Scientist: The target is thymidylate kinase: MQGKFIVFEGIDKAGKRTQAKMLCSHLRKKGLNVIYTEEPSPKNEIGKFIKQWLSGKFEIESGEAITLLYAADRFEHLKREIEPALEKGTHVICDRYFYSTIAYESAIFGVSQEWIRKMHEKARKPDLVIFIDISPEISLARKRERPDDRLEKVELLKKVREAYLKLANEEKFFVLDGNRSKEEIFNDVKKILETLLMKR

The starting nanobody, numbered sequentially along its chain: QVQLQESGGGLVQAGGSLRLSCAASGSNVSIMVMGWYRQAPGKQRELVAVIRPALTVYADSVKGRFTISRDNAKNTVYLQMDSLRPEDTAVYYCNARRYPPSEEDYWGQGTQVTVSS

Predicted complex (target, then binder):
């Protein structure tokens, strides 16, 4: 029986990593084989290159170029880690997937969302996507106590959040309110996963 | 190193117009987060407008009156200021930031705009 491919999505500081790791730990305690992973992948050369760019090590002028790099990392990640694990019956909990690329690269660079969808038409579809939703203001407060006078950061995150909400409706994500304690959010995560795993 | 030079400031009567220019060197304005900020005497510096590759943001106080734009061939960012008011009087600064973010903001020297009633 193949493992389940579970994806967490959300804007910065939505709590995705925390919830994904809590879920991984919970399922392991129940005797299931499960791995945590993330994108860009820290384990392949393309993902490492993207992380260097994110840290400011060099410039990339083309939004299309960086979008293609994210897609390339993703297909390597699928081939080397995700798909082999699923074929062995190991569940995969992944922090971000191509929905992040749709939401972020369209907002930041104006890259066509339809083009991003087309380049991923051969990508493995998740069994489940959980979108943890917070407002841009909560996201920025979690990075520091309050936003400074950087109005453009709020507007950028609004665009990203709007893209996620549209995706959630189109792709039928499970949408969770991220403005709650990590325990309250995780109780909902557990309920969603019990439904999925009971229907194997 | 990124360097920014503002120009186009001056004295203008209320209701008039000015266009500020910010010439950049050391990086391309097309990939930067470029902005205009202003500081009136005795006040803190405040955001006026920011332009990103796919987003433009304005302070509420200038919406509908000011337009930020860029000319990539000239590596220059503009602030078109229409329907000027005495409260728009300030030193206007060009700002540049990299994406993805780095620790450094780059600032110009500033250009004075004075709006007489």
């Amino acid at each position: 029986m193949q493992g389940k491919f579970i994806v967490f999505e959300g804007i910065d500081k939505a709590g995705k990593r925390t919830q994904a790791k809590m879920l991984c730990s919970h399922l392991r305690k129940k005797g299931l084989n499960v791995i945590y992973t993330e994108e860009p992948s820290p384990k392949n050369e393309i993902g490492k290159f993207i992380k260097q760019w994110l840290s400011g090590k060099f410039e990339i002028e083309s939004g299309e170029a960086i979008t293609l790099l994210y897609a390339a990392d993703r297909f390597e990640h699928l081939k080397r880690e995700i798909e082999p694990a699923l074929e062995k019956g190991t569940h995969v909990i992944c922090d971000r997937y191509f929905y992040s690329t749709i939401a972020y690269e369209s907002a930041i660079f104006g890259v066509s969302q339809e083009w991003i969808r087309k380049m991923h038409e051969k990508a493995r579809k998740p069994d489940l996507v959980i979108f943890i939703d917070i407002s841009p203001e909560i996201s920025l407060a979690r990075k520091r106590e309050r936003p400074d006078d950087r109005l453009e950061k709020v507007e950028l995150l609004k665009k990203v959040r709007e893209a996620y909400l549209k995706l959630a409706n189109e792709e039928k994500f499970f949408v969770l309110d991220g403005n709650r304690s990590k325990e309250e959010i995780f109780n909902d995560v557990k309920k969603i996963l019990e439904t999925l795993l009971m229907k194997r | 190193q990124v360097q920014l030079q503002e120009s186009g400031g001056g004295l203008v009567q209320a209701g008039g117009s000015l266009r500020l220019s910010c010439a950049a060197s050391g990086s391309n304005v097309s990939i930067m987060v470029m902005g205009w900020y202003r500081q009136a005497p005795g006040k803190q510096r405040e955001l006026v407008a920011v332009i990103r590759p796919a987003l433009t943001v304005y302070a509420d106080s200038v919406k509908g009156r000011f337009t930020i734009s860029r000319d990539n061939a000239k590596n220059t960012v503009y602030l078109q200021m229409d329907s000027l008011r005495p409260e728009d009087t300030a030193v206007y600064y060009c700002n540049a930031r990299r994406y993805p973010p780095s620790e450094e903001d780059y600032w110009g020297q500033g250009t004075q705009v004075t709006v007489s009633s």

Colleague: All structures and binding effects here, however plausible, are computed rather than measured.

Scientist: In CDR3, binder Tyr99 rests against target Trp53, Ile108 and Phe109. What is the impact of Y99L?

Colleague: Predicted binding is about the same, so the start remains the running best. Leu99 keeps only Phe109, but binder Pro100 reaches Ile108 and Pro101 reaches Trp53, perhaps compensating for the smaller side chain.

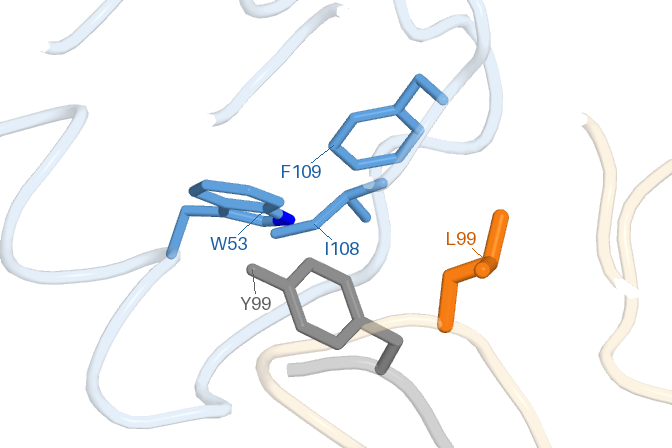
Y99L beside target Trp53, Ile108 and Phe109, with the old side chain gray, the new orange and target residues blue. Here and below, any dashes link polar atoms that lie close in one sampled model; only those that persist from model to model count as bonds in the text.

Scientist: In CDR2, binder Arg52 only grazes target Glu152 and Leu156. Does R52K make a better binder?

Colleague: No, a far worse one is predicted, with no reliable placement on the target. Lysine keeps the charge, so arginine's broad, hydrogen-bonding tip may matter, though such light contacts hardly explain the loss.

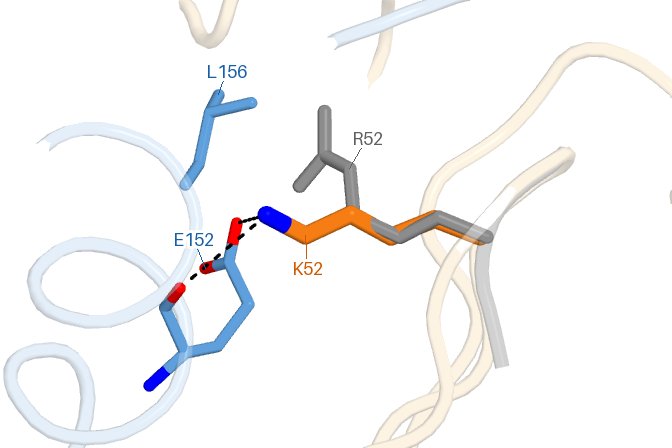
R52K near target Glu152 and Leu156.

Scientist: Does R52L+V57Q+Y99I sacrifice strength? Besides Arg52 and Tyr99, it changes binder Val57, which sits against target Leu151, Glu152 and Glu155.

Colleague: Yes, predicted strength plunges, and no binding arrangement is convincing. Losing Arg52 could suffice, but the substitutions aren't separated.

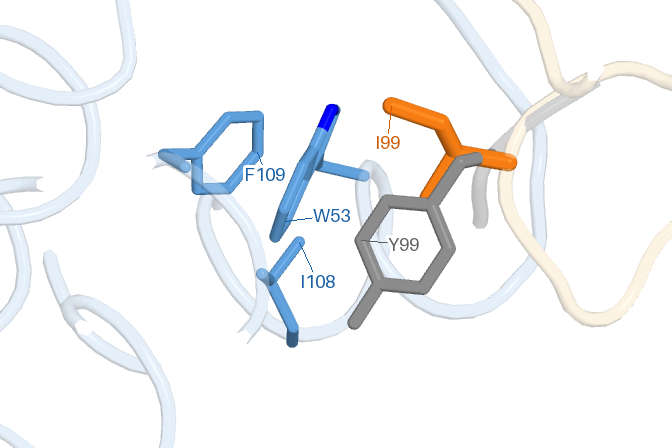
Y99I overlaid on the earlier pose, with target Trp53, Ile108 and Phe109.

Scientist: Is I31V+Y99K bad news? Binder Ile31, in CDR1, touches target Glu59 and Glu61, while Tyr99 covers the hydrophobic patch.

Colleague: Yes, very bad for predicted binding. Val31 keeps both contacts, but Lys99 only skims the patch, and binder Pro100 leaves target Trp53 and Leu54. A charge probably suits that greasy surface poorly, though Val31 may contribute.

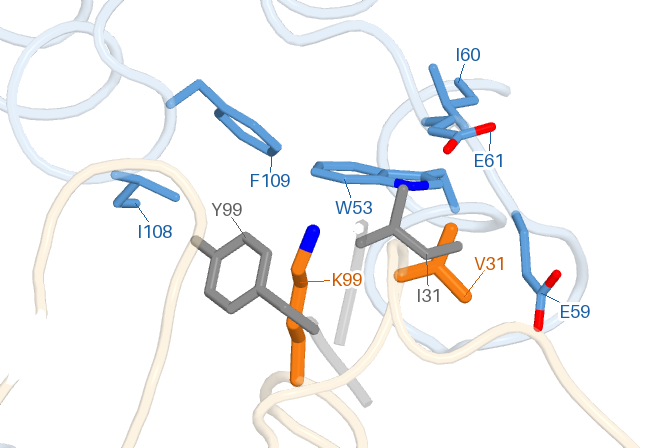
I31V+Y99K near target Trp53, Glu59, Glu61, Ile108 and Phe109.

Scientist: Binder Ser102, in CDR3, has no consistent partner. What does S102E do?

Colleague: Predicted strength increases, making this the running best. Glu102 forms a salt bridge with target Lys153, and binder Pro101 settles against target Ser55. The longer, acidic side chain seems to reach a charge that serine leaves unused.

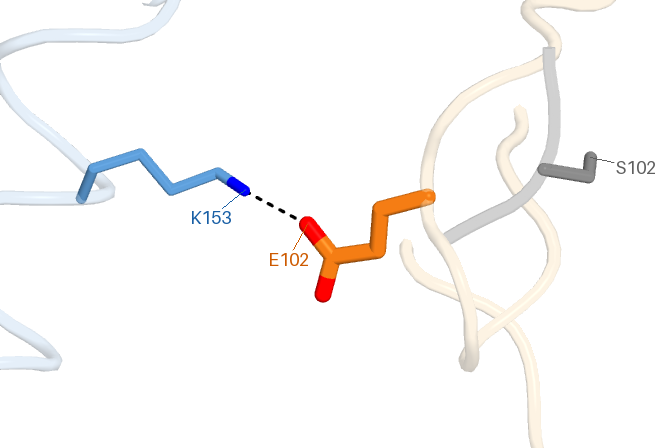
S102E with target Lys153.

Scientist: Does V57I+R97Y improve on that? Binder Val57 meets the target helix around Glu152. Binder Arg97 forms salt bridges with target Asp149 and Glu152, though it lies near positive Arg146 and Lys153.

Colleague: No, the prediction is far worse, with no trustworthy pose. Tyrosine cannot form those salt bridges, and isoleucine might crowd the helix.

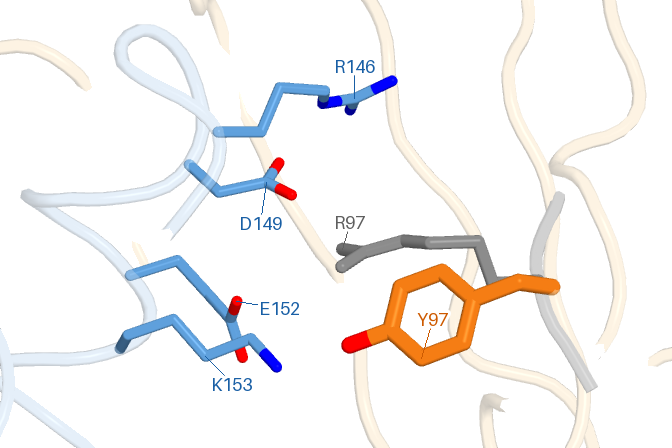
R97Y overlaid on the earlier pose, with target Arg146, Asp149, Glu152 and Lys153.

Scientist: Binder Ser27 and Asn28 hydrogen-bond to target Glu59 and Glu61 respectively, and Glu102 pairs with target Lys153. Does S27N+N28F+E102Q cost strength?

Colleague: Yes, predicted binding weakens. Asn27 has no steady partner, Phe28 lies against both glutamates, and neutral Gln102 just brushes target Leu54, Ser55 and Gly56. Losing the salt bridge is a plausible cause, as is losing the hydrogen bonds.

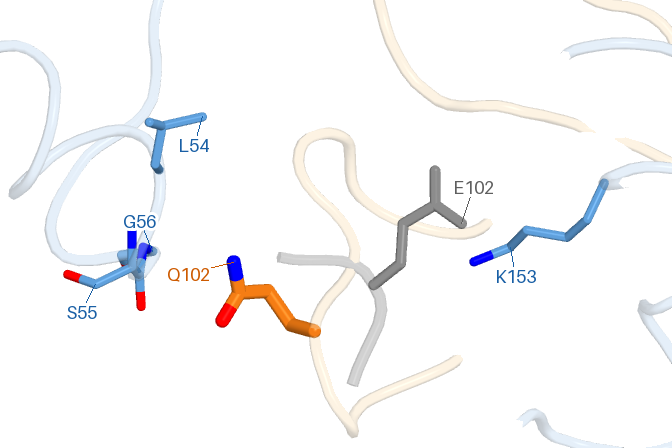
E102Q with target Leu54, Ser55, Gly56 and Lys153.

Scientist: Is S27N+Y99N+P101N bad news? It alters the binder's hydrogen bond to target Glu59, its hydrophobic patch contact, and the proline against target Ser55.

Colleague: Yes, predicted binding falls sharply. Asn27 scarcely reaches Glu59, Asn99 leaves the patch, and Asn101 takes over target Trp53 and Leu54 from binder Pro100. Polar amides are probably poor replacements for these rings.

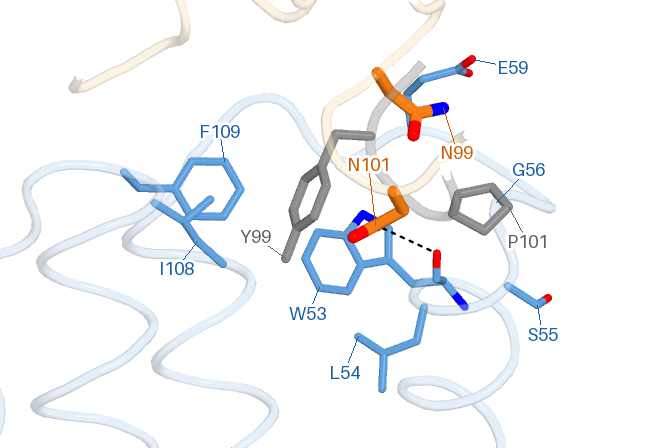
Y99N+P101N near target Trp53, Leu54, Ser55, Ile108 and Phe109.

Scientist: What is the effect of S27A+V57T+E102G? Those binder positions currently engage target Glu59, the Glu152 helix and Lys153, respectively.

Colleague: Predicted strength decreases greatly, and the placement is uncertain. The design removes a hydroxyl and a charge while making a packing residue more polar; any could contribute.

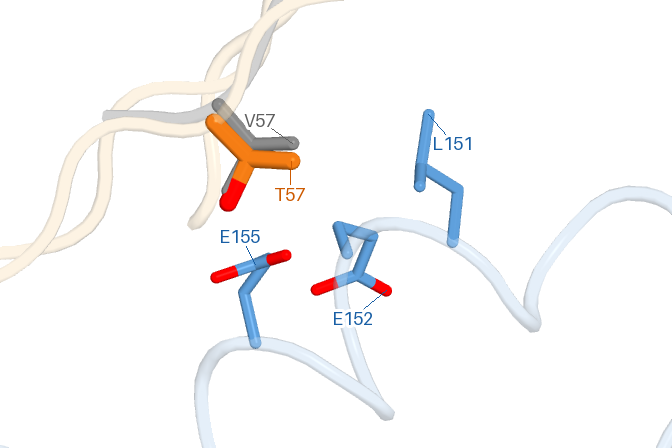
V57T beside target Leu151, Glu152 and Glu155.

Scientist: Does N28W+R52H+Y58N make a better binder? Binder Asn28 bonds to target Glu61, and Tyr58 grazes target Leu151. In the running best, Arg52 forms a salt bridge with target Glu152 and touches Leu156.

Colleague: No, it is predicted to be much worse, without a credible pose. Shorter, mostly neutral histidine would struggle to keep that bridge, although the other substitutions may also hurt.

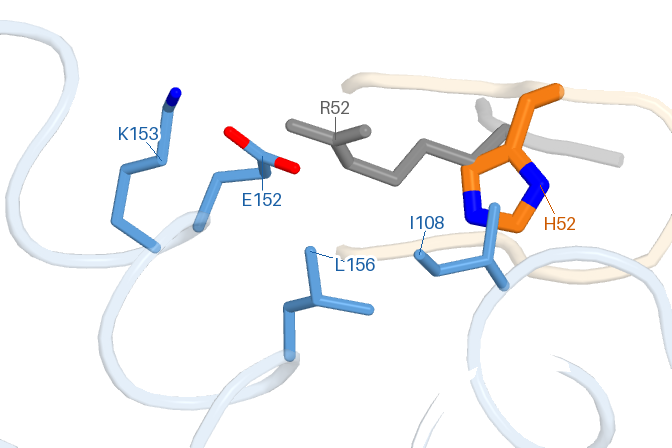
R52H overlaid on the earlier pose, with target Ile108, Glu152, Lys153 and Leu156.

Scientist: Binder Val29 has no regular contact, and Asp105 forms a salt bridge with target Arg146. Does V29E+D105H give up strength?

Colleague: No, predicted strength improves, and this becomes the running best. His105 only brushes target Asp149, and Glu29 sits near like-charged target Glu59, neither of which explains the gain. CDR1 rearrangement might: binder Ser30 replaces Ser27 and Ile31 at target Glu59 and Glu61, while binder Met32 reaches target Phe109.

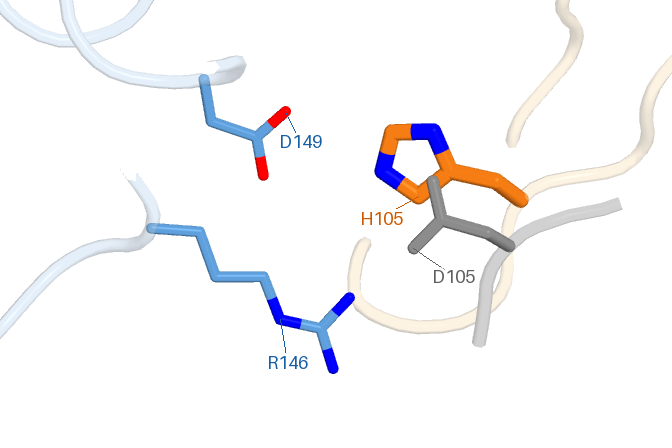
D105H with target Arg146 and Asp149.

Scientist: Binder Tyr58 makes only glancing contact with target Leu151. Is Y58F bad news?

Colleague: Yes, predicted binding is weaker. Phe58 touches Leu151 just as lightly, and binder Leu47 gains contact with target Glu152. The hydroxyl apparently helps, but the contacts don't show how.

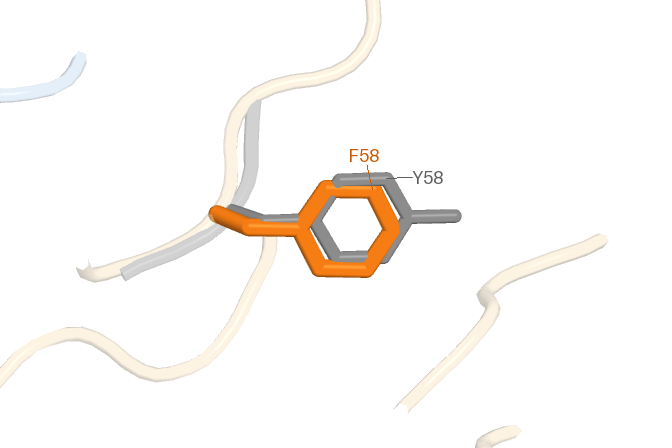
Y58F, with no target residue close enough to draw.

Scientist: Binder Val50 lies against target Glu152, and Tyr99 still covers the hydrophobic patch. What does V50F+Y99L do?

Colleague: Predicted binding drops steeply, with no dependable pose. Y99L is tolerated in the starting design, so suspicion falls on bulky Phe50 crowding Glu152, though the background differs here.

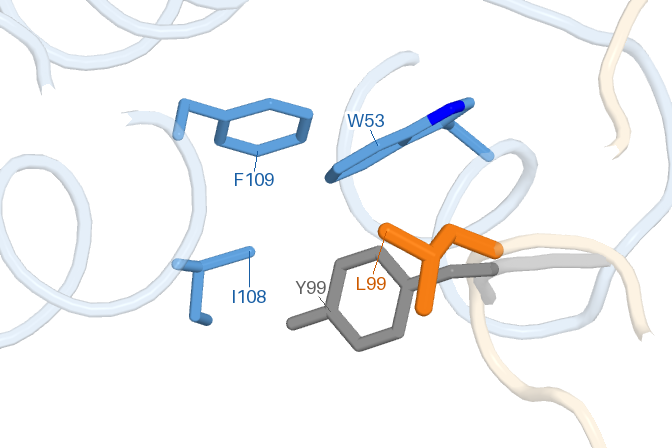
Y99L overlaid on the earlier pose, with target Trp53, Ile108 and Phe109.

Scientist: Is R52Y+Y58L an improvement? It replaces binder Arg52, paired with target Glu152, and Tyr58, grazing target Leu151.

Colleague: No, the predicted binder is far worse. Tyr52 touches and hydrogen-bonds to Glu152, Leu58 still grazes Leu151, and binder Leu55 loses target Glu155. A neutral hydrogen bond may not replace arginine's interaction, but position 58 is sensitive too.

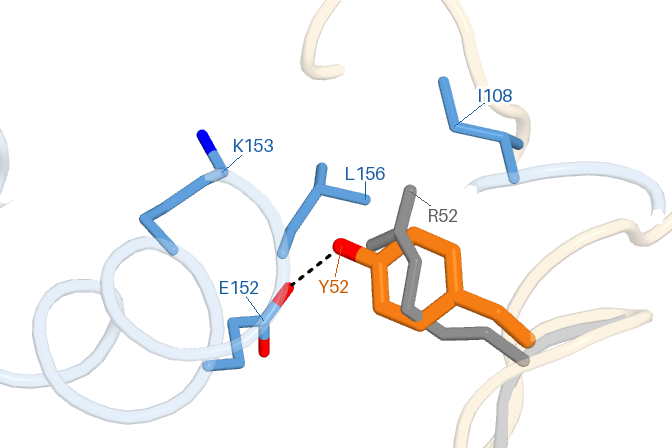
R52Y with target Ile108, Glu152, Lys153 and Leu156.

Scientist: Binder Arg97 forms a salt bridge with target Glu152 while sitting near positive Lys153. Does R97N sacrifice strength?

Colleague: Yes, the predicted loss is large. Short, neutral Asn97 has no lasting target contact. This single substitution suggests the bridge is worth much more than any relief from repulsion.

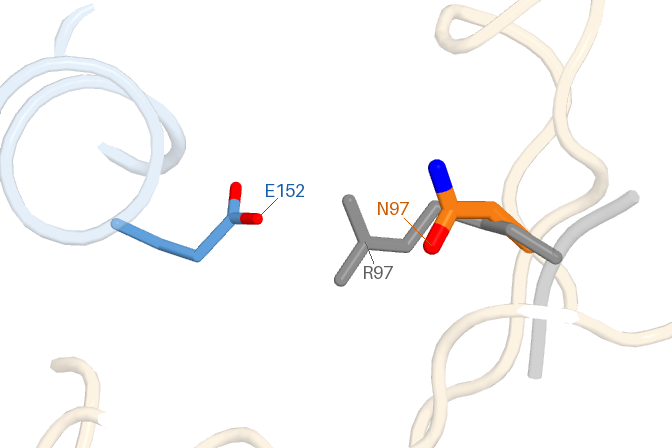
R97N with target Glu152.

Scientist: Is L55F+R97N bad news? Along with that bridge to target Glu152, it changes binder Leu55, which nestles against target Glu155 and Leu156.

Colleague: Yes, predicted binding suffers badly. Phe55 also reaches target Lys159, but binder Ala54 loses its backbone hydrogen bond there, and Asn97 hardly meets Glu152. R97N alone could account for this, so we learn only that phenylalanine doesn't rescue it.

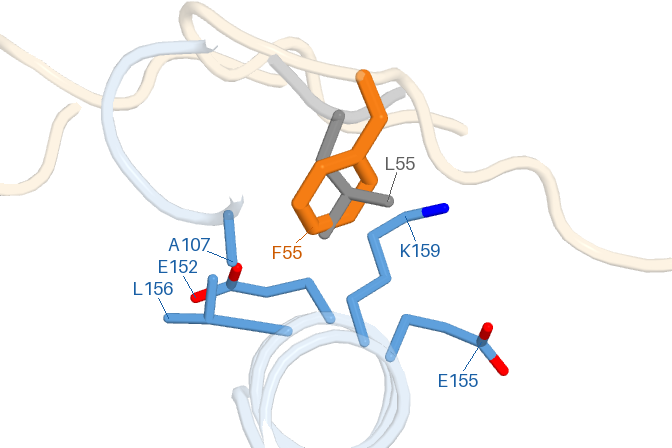
L55F beside target Glu152, Glu155, Leu156 and Lys159.

Scientist: What is the impact of R97Y+P100Y? Binder Arg97 pairs with target Glu152, and Pro100 rests on target Trp53 and Leu54.

Colleague: Predicted strength decreases sharply, and the binder finds no clear position. Losing Arg97 is again a likely cause, leaving the effect of Tyr100 unresolved.

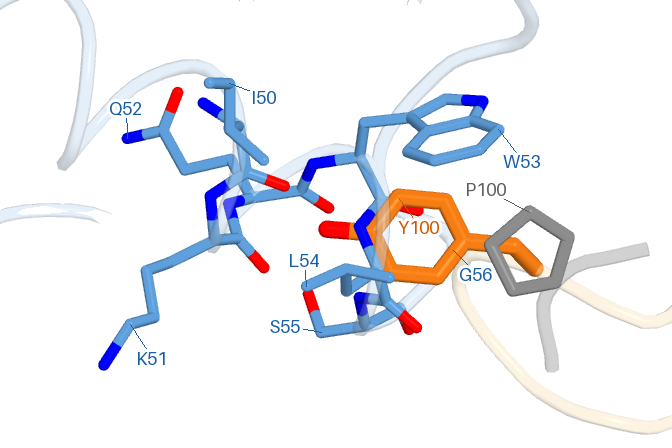
P100Y overlaid on the earlier pose, near target Trp53, Leu54 and Ser55.

Scientist: Does S30G+V33I+E103D make a better binder? Binder Ser30 touches target Glu59 and Glu61, with a backbone hydrogen bond to Glu59. Val33 skims target Glu152, and Glu103 skims target Arg146.

Colleague: Yes, a better one is predicted, and it becomes the running best. Gly30 makes its backbone bond to Glu61, which binder Met32 now touches too. Ile33 still skims Glu152, and Asp103 has no steady partner. Glycine's flexibility may help CDR1 settle, but no substitution can be credited alone.

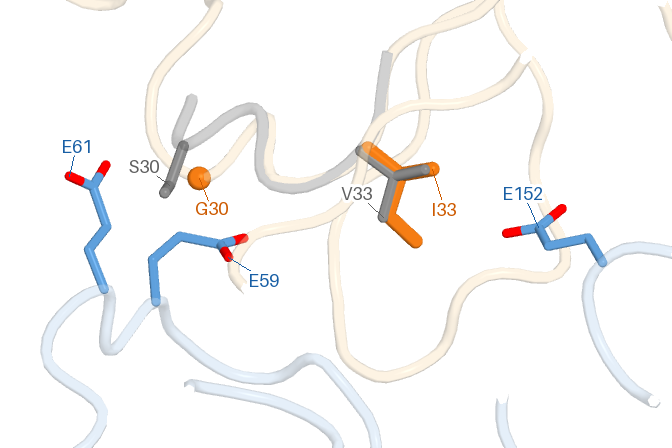
S30G+V33I with target Glu59, Glu61 and Glu152.

Scientist: Which design is best overall?

Colleague: That one, carrying V29E+S30G+V33I+S102E+E103D+D105H. It is predicted to bind far better than the start, with a confidently modelled interface.

Its sequence is: QVQLQESGGGLVQAGGSLRLSCAASGSNEGIMIMGWYRQAPGKQRELVAVIRPALTVYADSVKGRFTISRDNAKNTVYLQMDSLRPEDTAVYYCNARRYPPEDEHYWGQGTQVTVSS

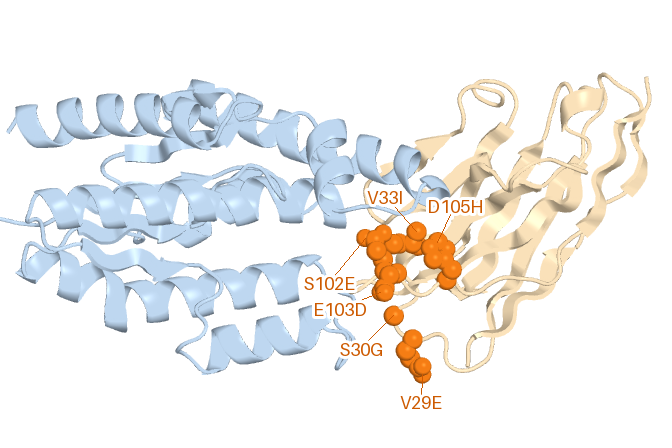
The final complex, with the target pale blue, the binder pale orange and side chains that differ from the start as orange spheres.

Scientist: So what does this target want from a binder?

Colleague: The predictions favor arginines at binder positions 52 and 97, both pairing with target Glu152, and glutamate at 102 for target Lys153. Binder Val50, Leu55 and Val57 supply aliphatic packing along that helix, with Tyr58 preferred over phenylalanine nearby.

The target's Trp53, Leu54, Ile108 and Phe109 appear to want hydrophobic cover from binder Tyr99 and Pro100, with leucine tolerated at 99 in the starting design. Binder Arg98 pairs with target Glu59, Gly30 and Met32 meet target Glu61, and the Ala54 backbone bonds to target Lys159.

The predictions argue against replacing Arg52, even with lysine, or Arg97. More tentatively, since the evidence comes from combined substitutions, they disfavor polar or charged residues at 99, bulk at 50, changing Val57 and removing the charge at 102.